Mutations in a minibinder against ATP synthase subunit delta

Target, the gammaproteobacterial ATP synthase subunit delta: MNKLLEVYSKGLYDSLRNESITSVVEHFQHISNDASVGELTDLFKNKTVQKEEKLKAAIALVDGDSDLEAFMKTLGNNGRLDLLPAIFSFFVDYASRRQNNVPVKVTVNEEPNEEIKNKVSLFVTQKMGHKTPIKYEINKAMLGGVVLKYKDNEIDLSVDNKLDGLNSVLTN

Starting binder, 84 residues: MEEELIEKLEELFKEKDPEEFLKKFVEYAEKFPDDEDIQRLFISFMEEWDNADPEEREMLKEGVQVYLFSLINRYEPKEEEKKQ

A model of the two together, with the target as the first chain:
């Protein structure tokens, strides 16, 4: 049971865009906390309810999100819709554990060279206290510099000498 | 994404036998070495496959199918929306 919940949660998590993960977690948490969750559980675990009716209900819960609809269809195709009530709460916990390894988003105005990549990597490792994955994004509308985001925290290093100064302070 | 890649993802998604799934996945990962989504998915799958028993291999396949269908769904034209 837990292995099935894990492989489906991993598949969903890996399939979601990084920017979508928080909203999916909030959506699943809302569903699992709703007063009607007992009725949903009864529906999905009831063997007399047709697979097509379960799938229709599952899709209605996530209407308008094509990634979540694809997830529901995959559950339906494999005959796993009875897992769905457990998945809502399991995925919230699963995503929380995965987000402890969430990369730092680094936005730059052009493709970073190796010198910039090394400076950013050192800064991130020193700031976080351990090696943390980095994902670069390019925003050509930026005037210059580097913006680092980790979850809800943002650091704007729009002037290159801020990186150099931080490295000098941290290495001395 | 190329039409050929979508066809291969669909073939992989439909494969019910875990051992045949693995054979196809290896072939397709080698065929599309520059596709970041397929490469990350394959590496993640293989990390668990070698130590998994047959029941766990079935479950791993189902987990990969989630991602595969999401990719297929993103890259297929949405003809139903356009024709309604």
């Amino acid at each position: 049971m837990n292995k099935l919940l894990e492989v489906y949660s991993k598949g969903l998590y890996d399939s979601l865009r990084n920017e979508s993960i928080t909203s999916v977690v909030e959506h699943f948490q809302h569903i699992s906390n709703d007063a009607s969750v007992g009725e949903l559980t009864d529906l999905f675990k009831n063997k007399t309810v047709q697979k097509e009716e379960k799938l229709k209900a599952a899709i209605a819960l996530v209407d308008g999100d094509s990634d979540l609809e694809a997830f529901m269809k995959t559950l339906g195709n494999n005959g796993r819709l009875d897992l769905l009530p457990a998945i809502f709460s399991f995925f919230v916990d699963y995503a929380s554990r995965r987000q402890n390894n969430v990369p730092v988003k680094v936005t730059v105005n052009e493709e970073p060279n190796e010198e910039i990549k090394n400076k950013v990597s050192l800064f991130v490792t020193q700031k976080m206290g351990h090696k943390t994955p980095i994902k670069y994004e390019i925003n050509k509308a930026m005037l210059g510099g580097v913006v680092l985001k980790y979850k809800d925290n943002e650091i704007d290093l729009s002037v290159d000498n801020k990186l150099d100064g931080l490295n000098s302070v941290l290495t001395n | 994404m190329e039409e050929e890649l979508i066809e291969k993802l669909e073939e992989l998604f439909k494969e019910k036998d875990p051992e045949e799934f693995l054979k196809k996945f290896v072939e397709y990962a080698e065929k599309f070495p520059d596709d970041e989504d397929i490469q990350r998915l394959f590496i993640s799958f293989m990390e668990e496959w070698d130590n998994a028993d047959p029941e766990e291999r079935e479950m791993l396949k189902e987990g990969v199918q989630v991602y595969l269908f999401s990719l297929i769904n993103r890259y297929e034209p949405k003809e139903e929306e356009k024709k309604q």

The site lay mainly on two helical stretches of the target, K3 to R17 and S66 to R80. The binder's fourth helix covered it, setting V66 among target Y8, G11, L12, F71 and T74, with M59, E62, Q65, Y67, F69 and R74 making the surrounding contacts. All structures and binding effects described here were computed, and none was measured. Each variant was made from the best binder so far, called the parent, and compared with it.

The predicted outcome for S44->W + E62->V was a large loss. Binder E62 had hydrogen-bonded to target Y8 and formed a salt bridge with R80, while binder S44 had hydrogen-bonded to target K10. The variant docked elsewhere, with the tryptophan near target L157 and the valine against target K119 and V146. The lost polar contacts may have helped specify the original site.

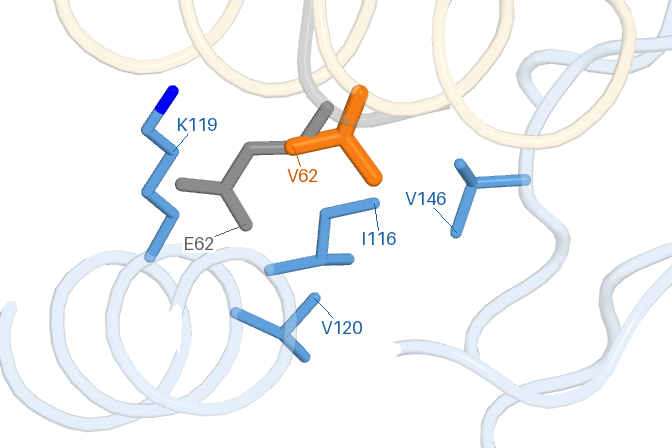
E62->V near target K119 and V146, with the old binder laid onto the new pose, the old side chain gray, the new one orange and target residues blue. Each close-up shows one of several predicted models, with close polar atoms joined by dashes; a bond that most other predictions lack is treated as absent in the text.

F13->H + G63->L sent predicted binding down. In the binder's first helix, H13 gained hydrogen bonds to target T74 and N77, which phenylalanine had only grazed. Leucine met target K10, but replaced a glycine lying close to target V7 and G11, where its bulk may have offset the new bonds.

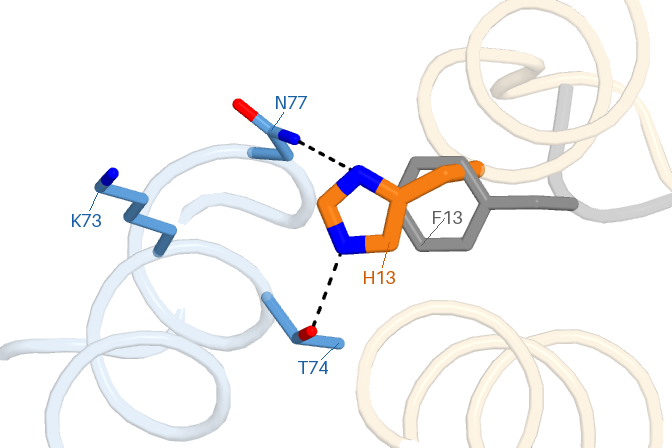
F13->H beside target K73, T74 and N77.

L60->M + S70->K + N73->M was predicted to destabilize the complex greatly. Binder K70 took over the bonds to target D67 and the S15 backbone that binder R74 had made, so it replaced interactions already present. Binder M60 brushed target V7, and binder M73 rested on target A70. No single mutation could be blamed.

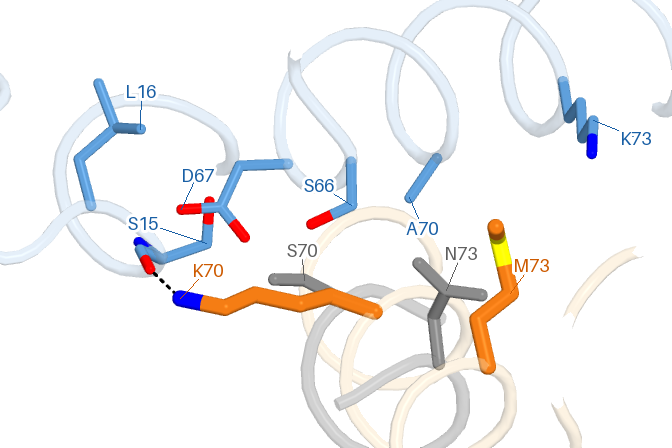
S70->K and N73->M near target S15, D67 and A70.

The F13->Y + K24->M + Y67->H variant showed better predicted binding and became the parent. Binder Y13 kept an aromatic ring and added hydrogen bonds to target T74 and N77. Binder H67 lay against target D14 and S15 as tyrosine had, and binder M24 made no lasting contact. The new hydroxyl was a plausible source of the gain, though it was not tested alone.

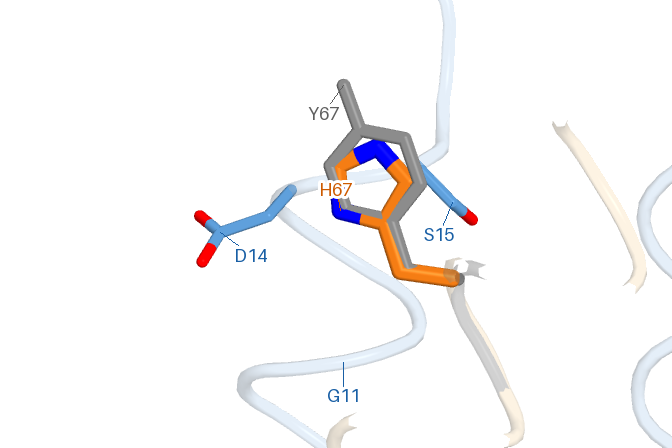
Y67->H beside target G11, D14 and S15.

For Y13->F + K16->G + E48->P, the computed result was a large loss. Phenylalanine gave up the bonds to target T74 and N77. Binder K16 had made no stable contact and E48 had only skimmed target K3, but glycine can loosen a loop, and proline may have distorted the third helix.

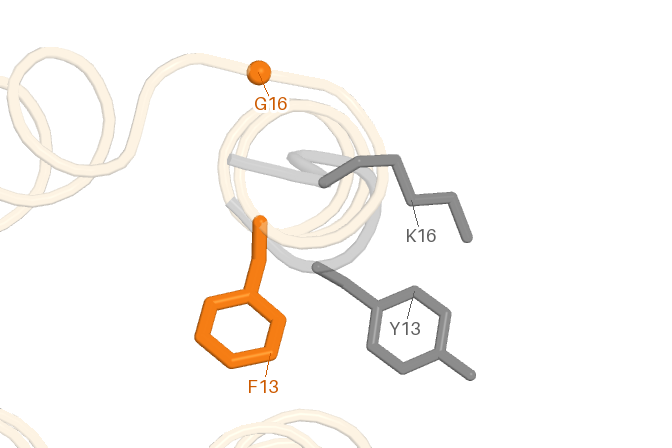
Y13->F and K16->G, with the old binder laid onto the new pose and no target residue near enough to draw.

With Y13->W + G63->N, modelled binding fell. Tryptophan still bonded to target T74 and N77, and asparagine reached the backbone of target V7. However, binder V66 lost target L12 and T74, and binder S44 lost target K10, suggesting that one of the larger side chains disturbed the fit.

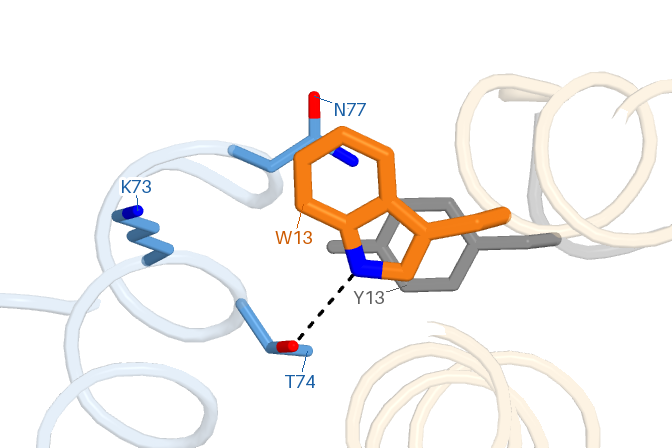
Y13->W beside target K73, T74 and N77.

E62->D + G63->L strongly destabilized the modelled complex. The binder could not be placed reliably, so its new contacts were unknown. Aspartate keeps the charge but may have been too short to reach target Y8 and R80, and leucine may have crowded the target helix.

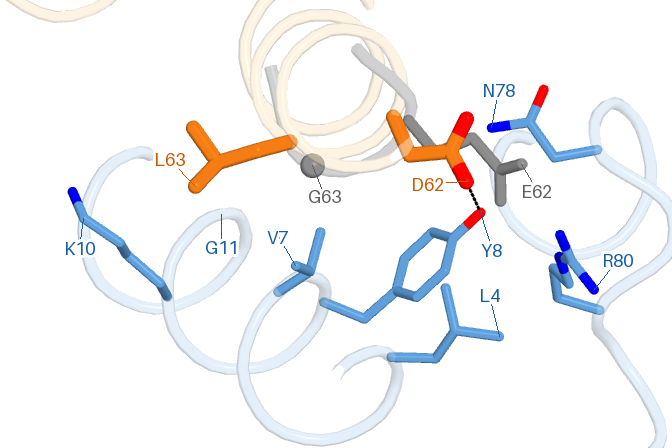
E62->D and G63->L near target V7, Y8, G11 and R80.

The Y13->L + M59->L + R74->Q variant showed much poorer predicted binding. Binder L59 retained methionine's contacts with target K3, L4 and V7. Binder L13 could not make tyrosine's bonds to target T74 and N77, and binder Q74 let go of target S15 and D67. The combined loss of polar contacts probably contributed.

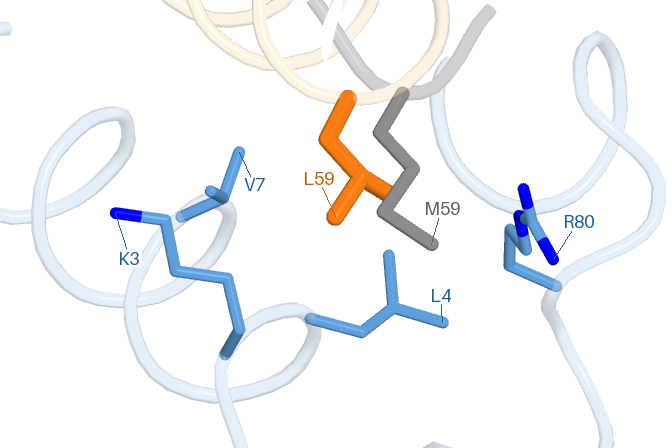
M59->L beside target K3, L4 and V7.

Against the parent, S44->D + N73->H + R74->T came out as a predicted loss. Aspartate formed a salt bridge with target K10 but also sat near target D14, where repulsion may have cancelled the benefit. Neither histidine nor threonine held on to the target, and arginine's bonds to target S15 and D67 were gone.

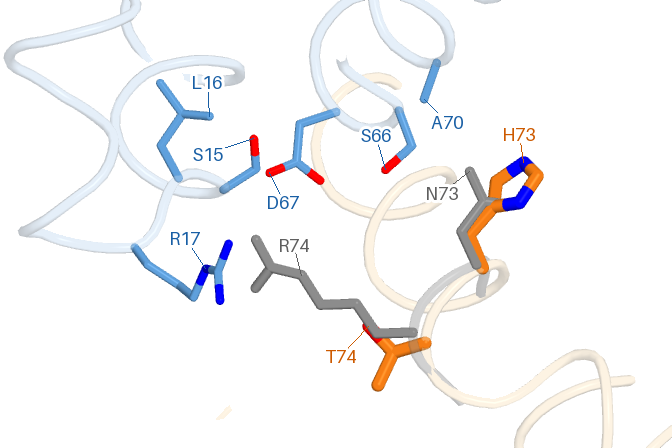
R74->T and N73->H near target S15, R17, S66 and D67.

Q65->K + V66->N brought predicted binding sharply down, leaving no dependable pose. Binder Q65 had hydrogen-bonded to target N78, and binder V66 had filled the largely nonpolar patch around target Y8, L12 and F71. Burying an amide there was probably costly, and lysine may have been repelled by target R80.

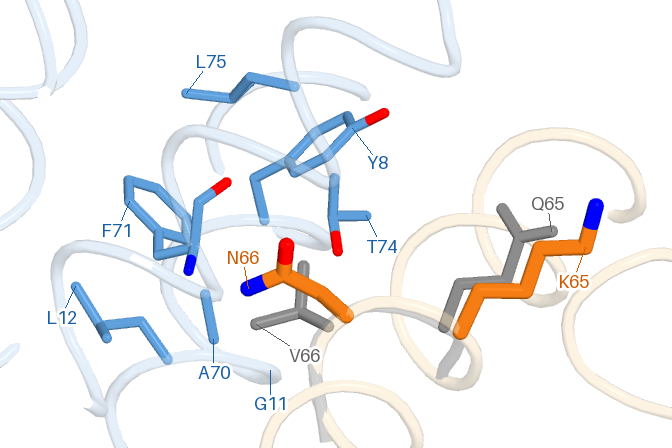
V66->N and Q65->K, with the variant laid onto the earlier design's pose, near target Y8, L12, F71 and T74.

H67->R + R74->K left the predicted stability of the complex about the same, and the parent was kept. Binder R67 lay against target D14 and S15 as histidine had. Binder K74 lost the bonds to target S15 and D67, but also the close approach to positively charged target R17, so the effects may have balanced.

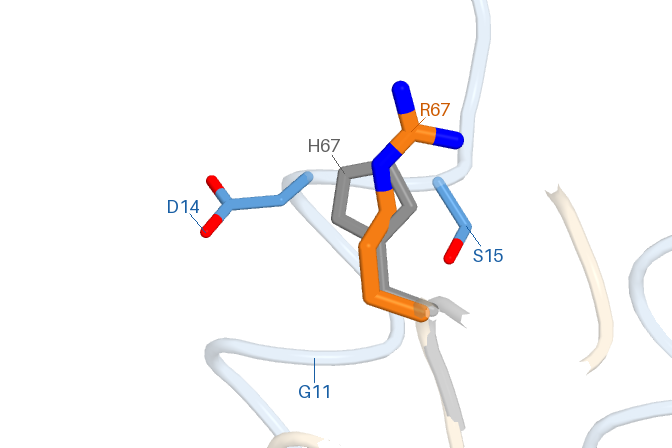
H67->R beside target G11, D14 and S15.

The Y13->L + E48->V + M59->K variant showed far weaker computed binding and no trustworthy placement. It removed tyrosine's hydrogen-bonding group and put valine, a poor helix former, in the third helix. It also set a positive charge where methionine had touched target K3, L4 and V7, a likely mismatch with one cationic and two nonpolar neighbours.

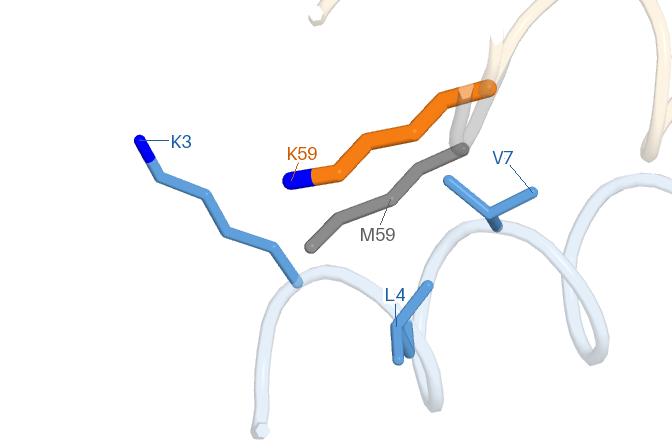
M59->K beside target K3, L4 and V7.

The predicted outcome for D37->L + S70->I was a gain, and this variant became the parent. Binder S70 had hydrogen-bonded to target D67, whereas isoleucine nestled against both S15 and D67 of the target. Binder N73 also engaged the target S66 backbone and A70, although binder Y13 lost its bond to target N77. Closer packing may explain the gain, but an indirect effect of binder L37, which had no lasting target contact, was not excluded.

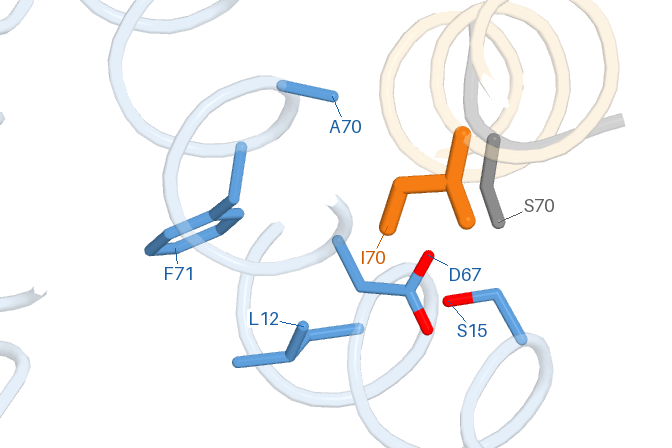
S70->I among target L12, S15, D67, A70 and F71.

E36->D + I43->Y + K82->L left predicted binding flat and was not carried forward. None of these positions held a persistent target contact before or after. Binder Y13 lost its hydrogen bond to target T74 without evident cost.

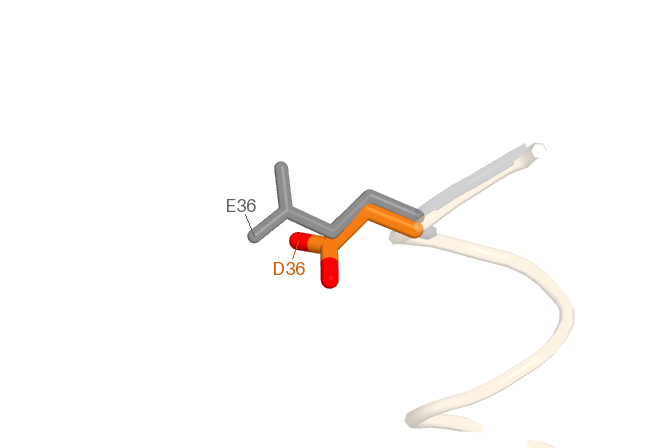
E36->D, with no target residue near enough to draw.

S44->Q + E62->Y + G63->F was predicted to destabilize the complex severely, and no reliable pose emerged. Tyrosine could not replace glutamate's salt bridge to target R80, and phenylalanine probably lacked room beside target V7 and G11. Whether glutamine kept serine's bond to target K10 was unknown.

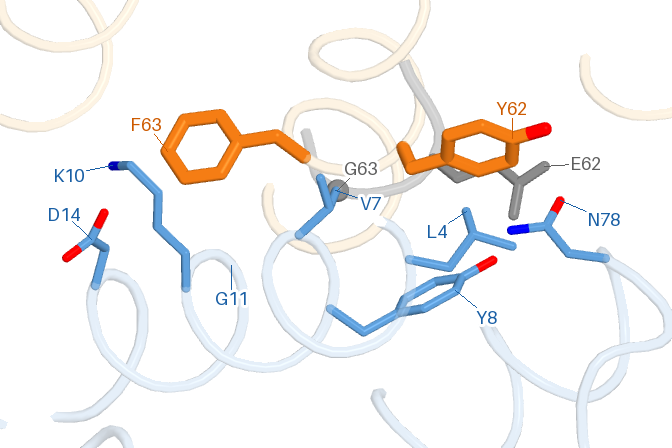
E62->Y and G63->F near target V7, Y8, G11 and N78.

The Y28->R + I43->Y variant showed much poorer modelled binding, although neither position made steady contact with the target. Binder Y13, V66 and H67 lost interactions with target T74, L12 and D14, respectively, while the third helix gained contacts with target K10 and D14. Since I43->Y had been tolerated in other company, arginine in the second helix may have upset the binder's own packing.

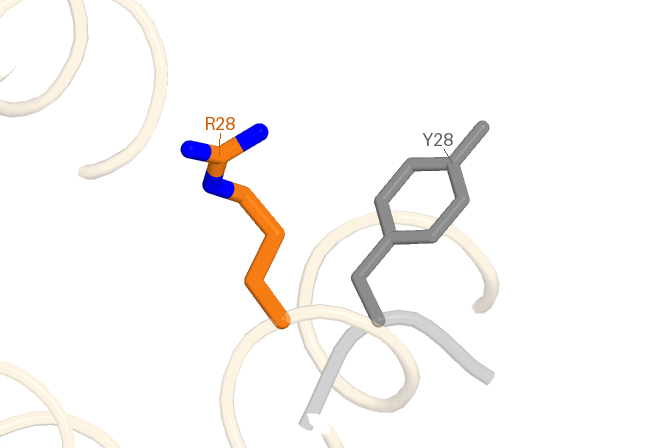
Y28->R, with the old binder laid onto the new pose and no target residue near enough to draw.

The computed result for E36->D + F69->L was a wash, so the parent stayed. Leucine covered target A70 and K73 as phenylalanine had, suggesting that this contact did not need a ring. Binder position 36 again stayed clear of the interface.

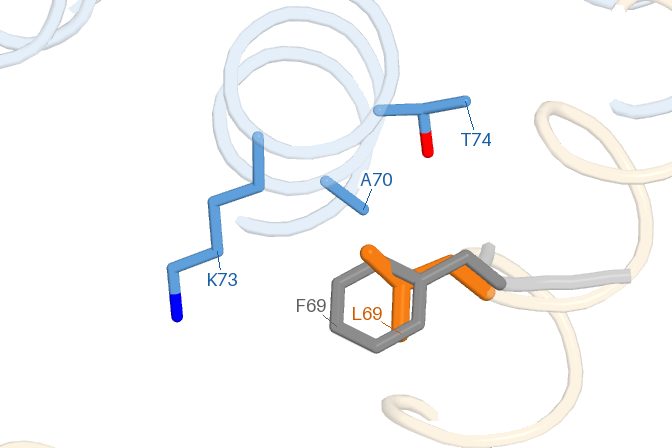
F69->L beside target A70, K73 and T74.

The best design carried F13->Y + K24->M + D37->L + Y67->H + S70->I. It had a confidently modelled interface and was predicted to bind better than the start.

Final sequence: MEEELIEKLEELYKEKDPEEFLKMFVEYAEKFPDDELIQRLFISFMEEWDNADPEEREMLKEGVQVHLFILINRYEPKEEEKKQ

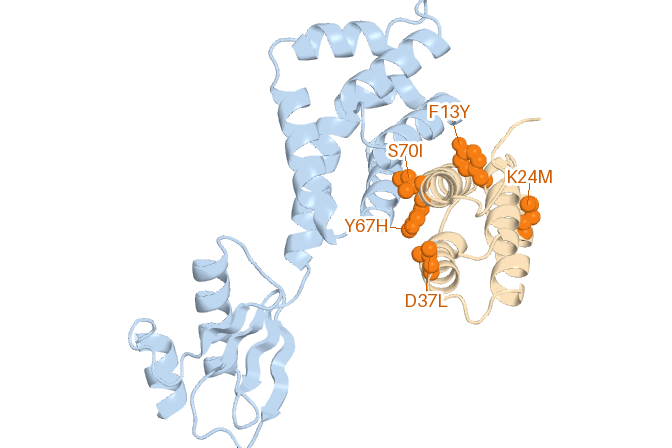
The whole final complex, with the target pale blue, the binder pale orange and side chains that differ from the start as orange spheres.

The predictions favored a fourth helix with a nonpolar centre and matched polar edges, although mutations always came in groups and each position's role remained an inference. The centre was binder V66 against target Y8, L12 and F71, flanked by binder M59 against target L4 and V7 and binder I70 against target S15 and D67, with glycine at 63 where the helices drew close. At the edges, binder E62 supplied a long acidic side chain for target Y8 and R80, and binder Q65 an amide for target N78. From the other helices, binder Y13 and S44 offered hydroxyls to target T74 and K10, respectively. There was latitude for leucine at binder position 69, and for arginine at 67 together with lysine at 74.

The predictions disfavored variants that, on the binder, replaced E62, enlarged G63, put polar or charged residues at 59 or 66, or put lysine at 70. They also argued against changes that risked the binder's fold, such as proline within a helix or arginine in place of Y28.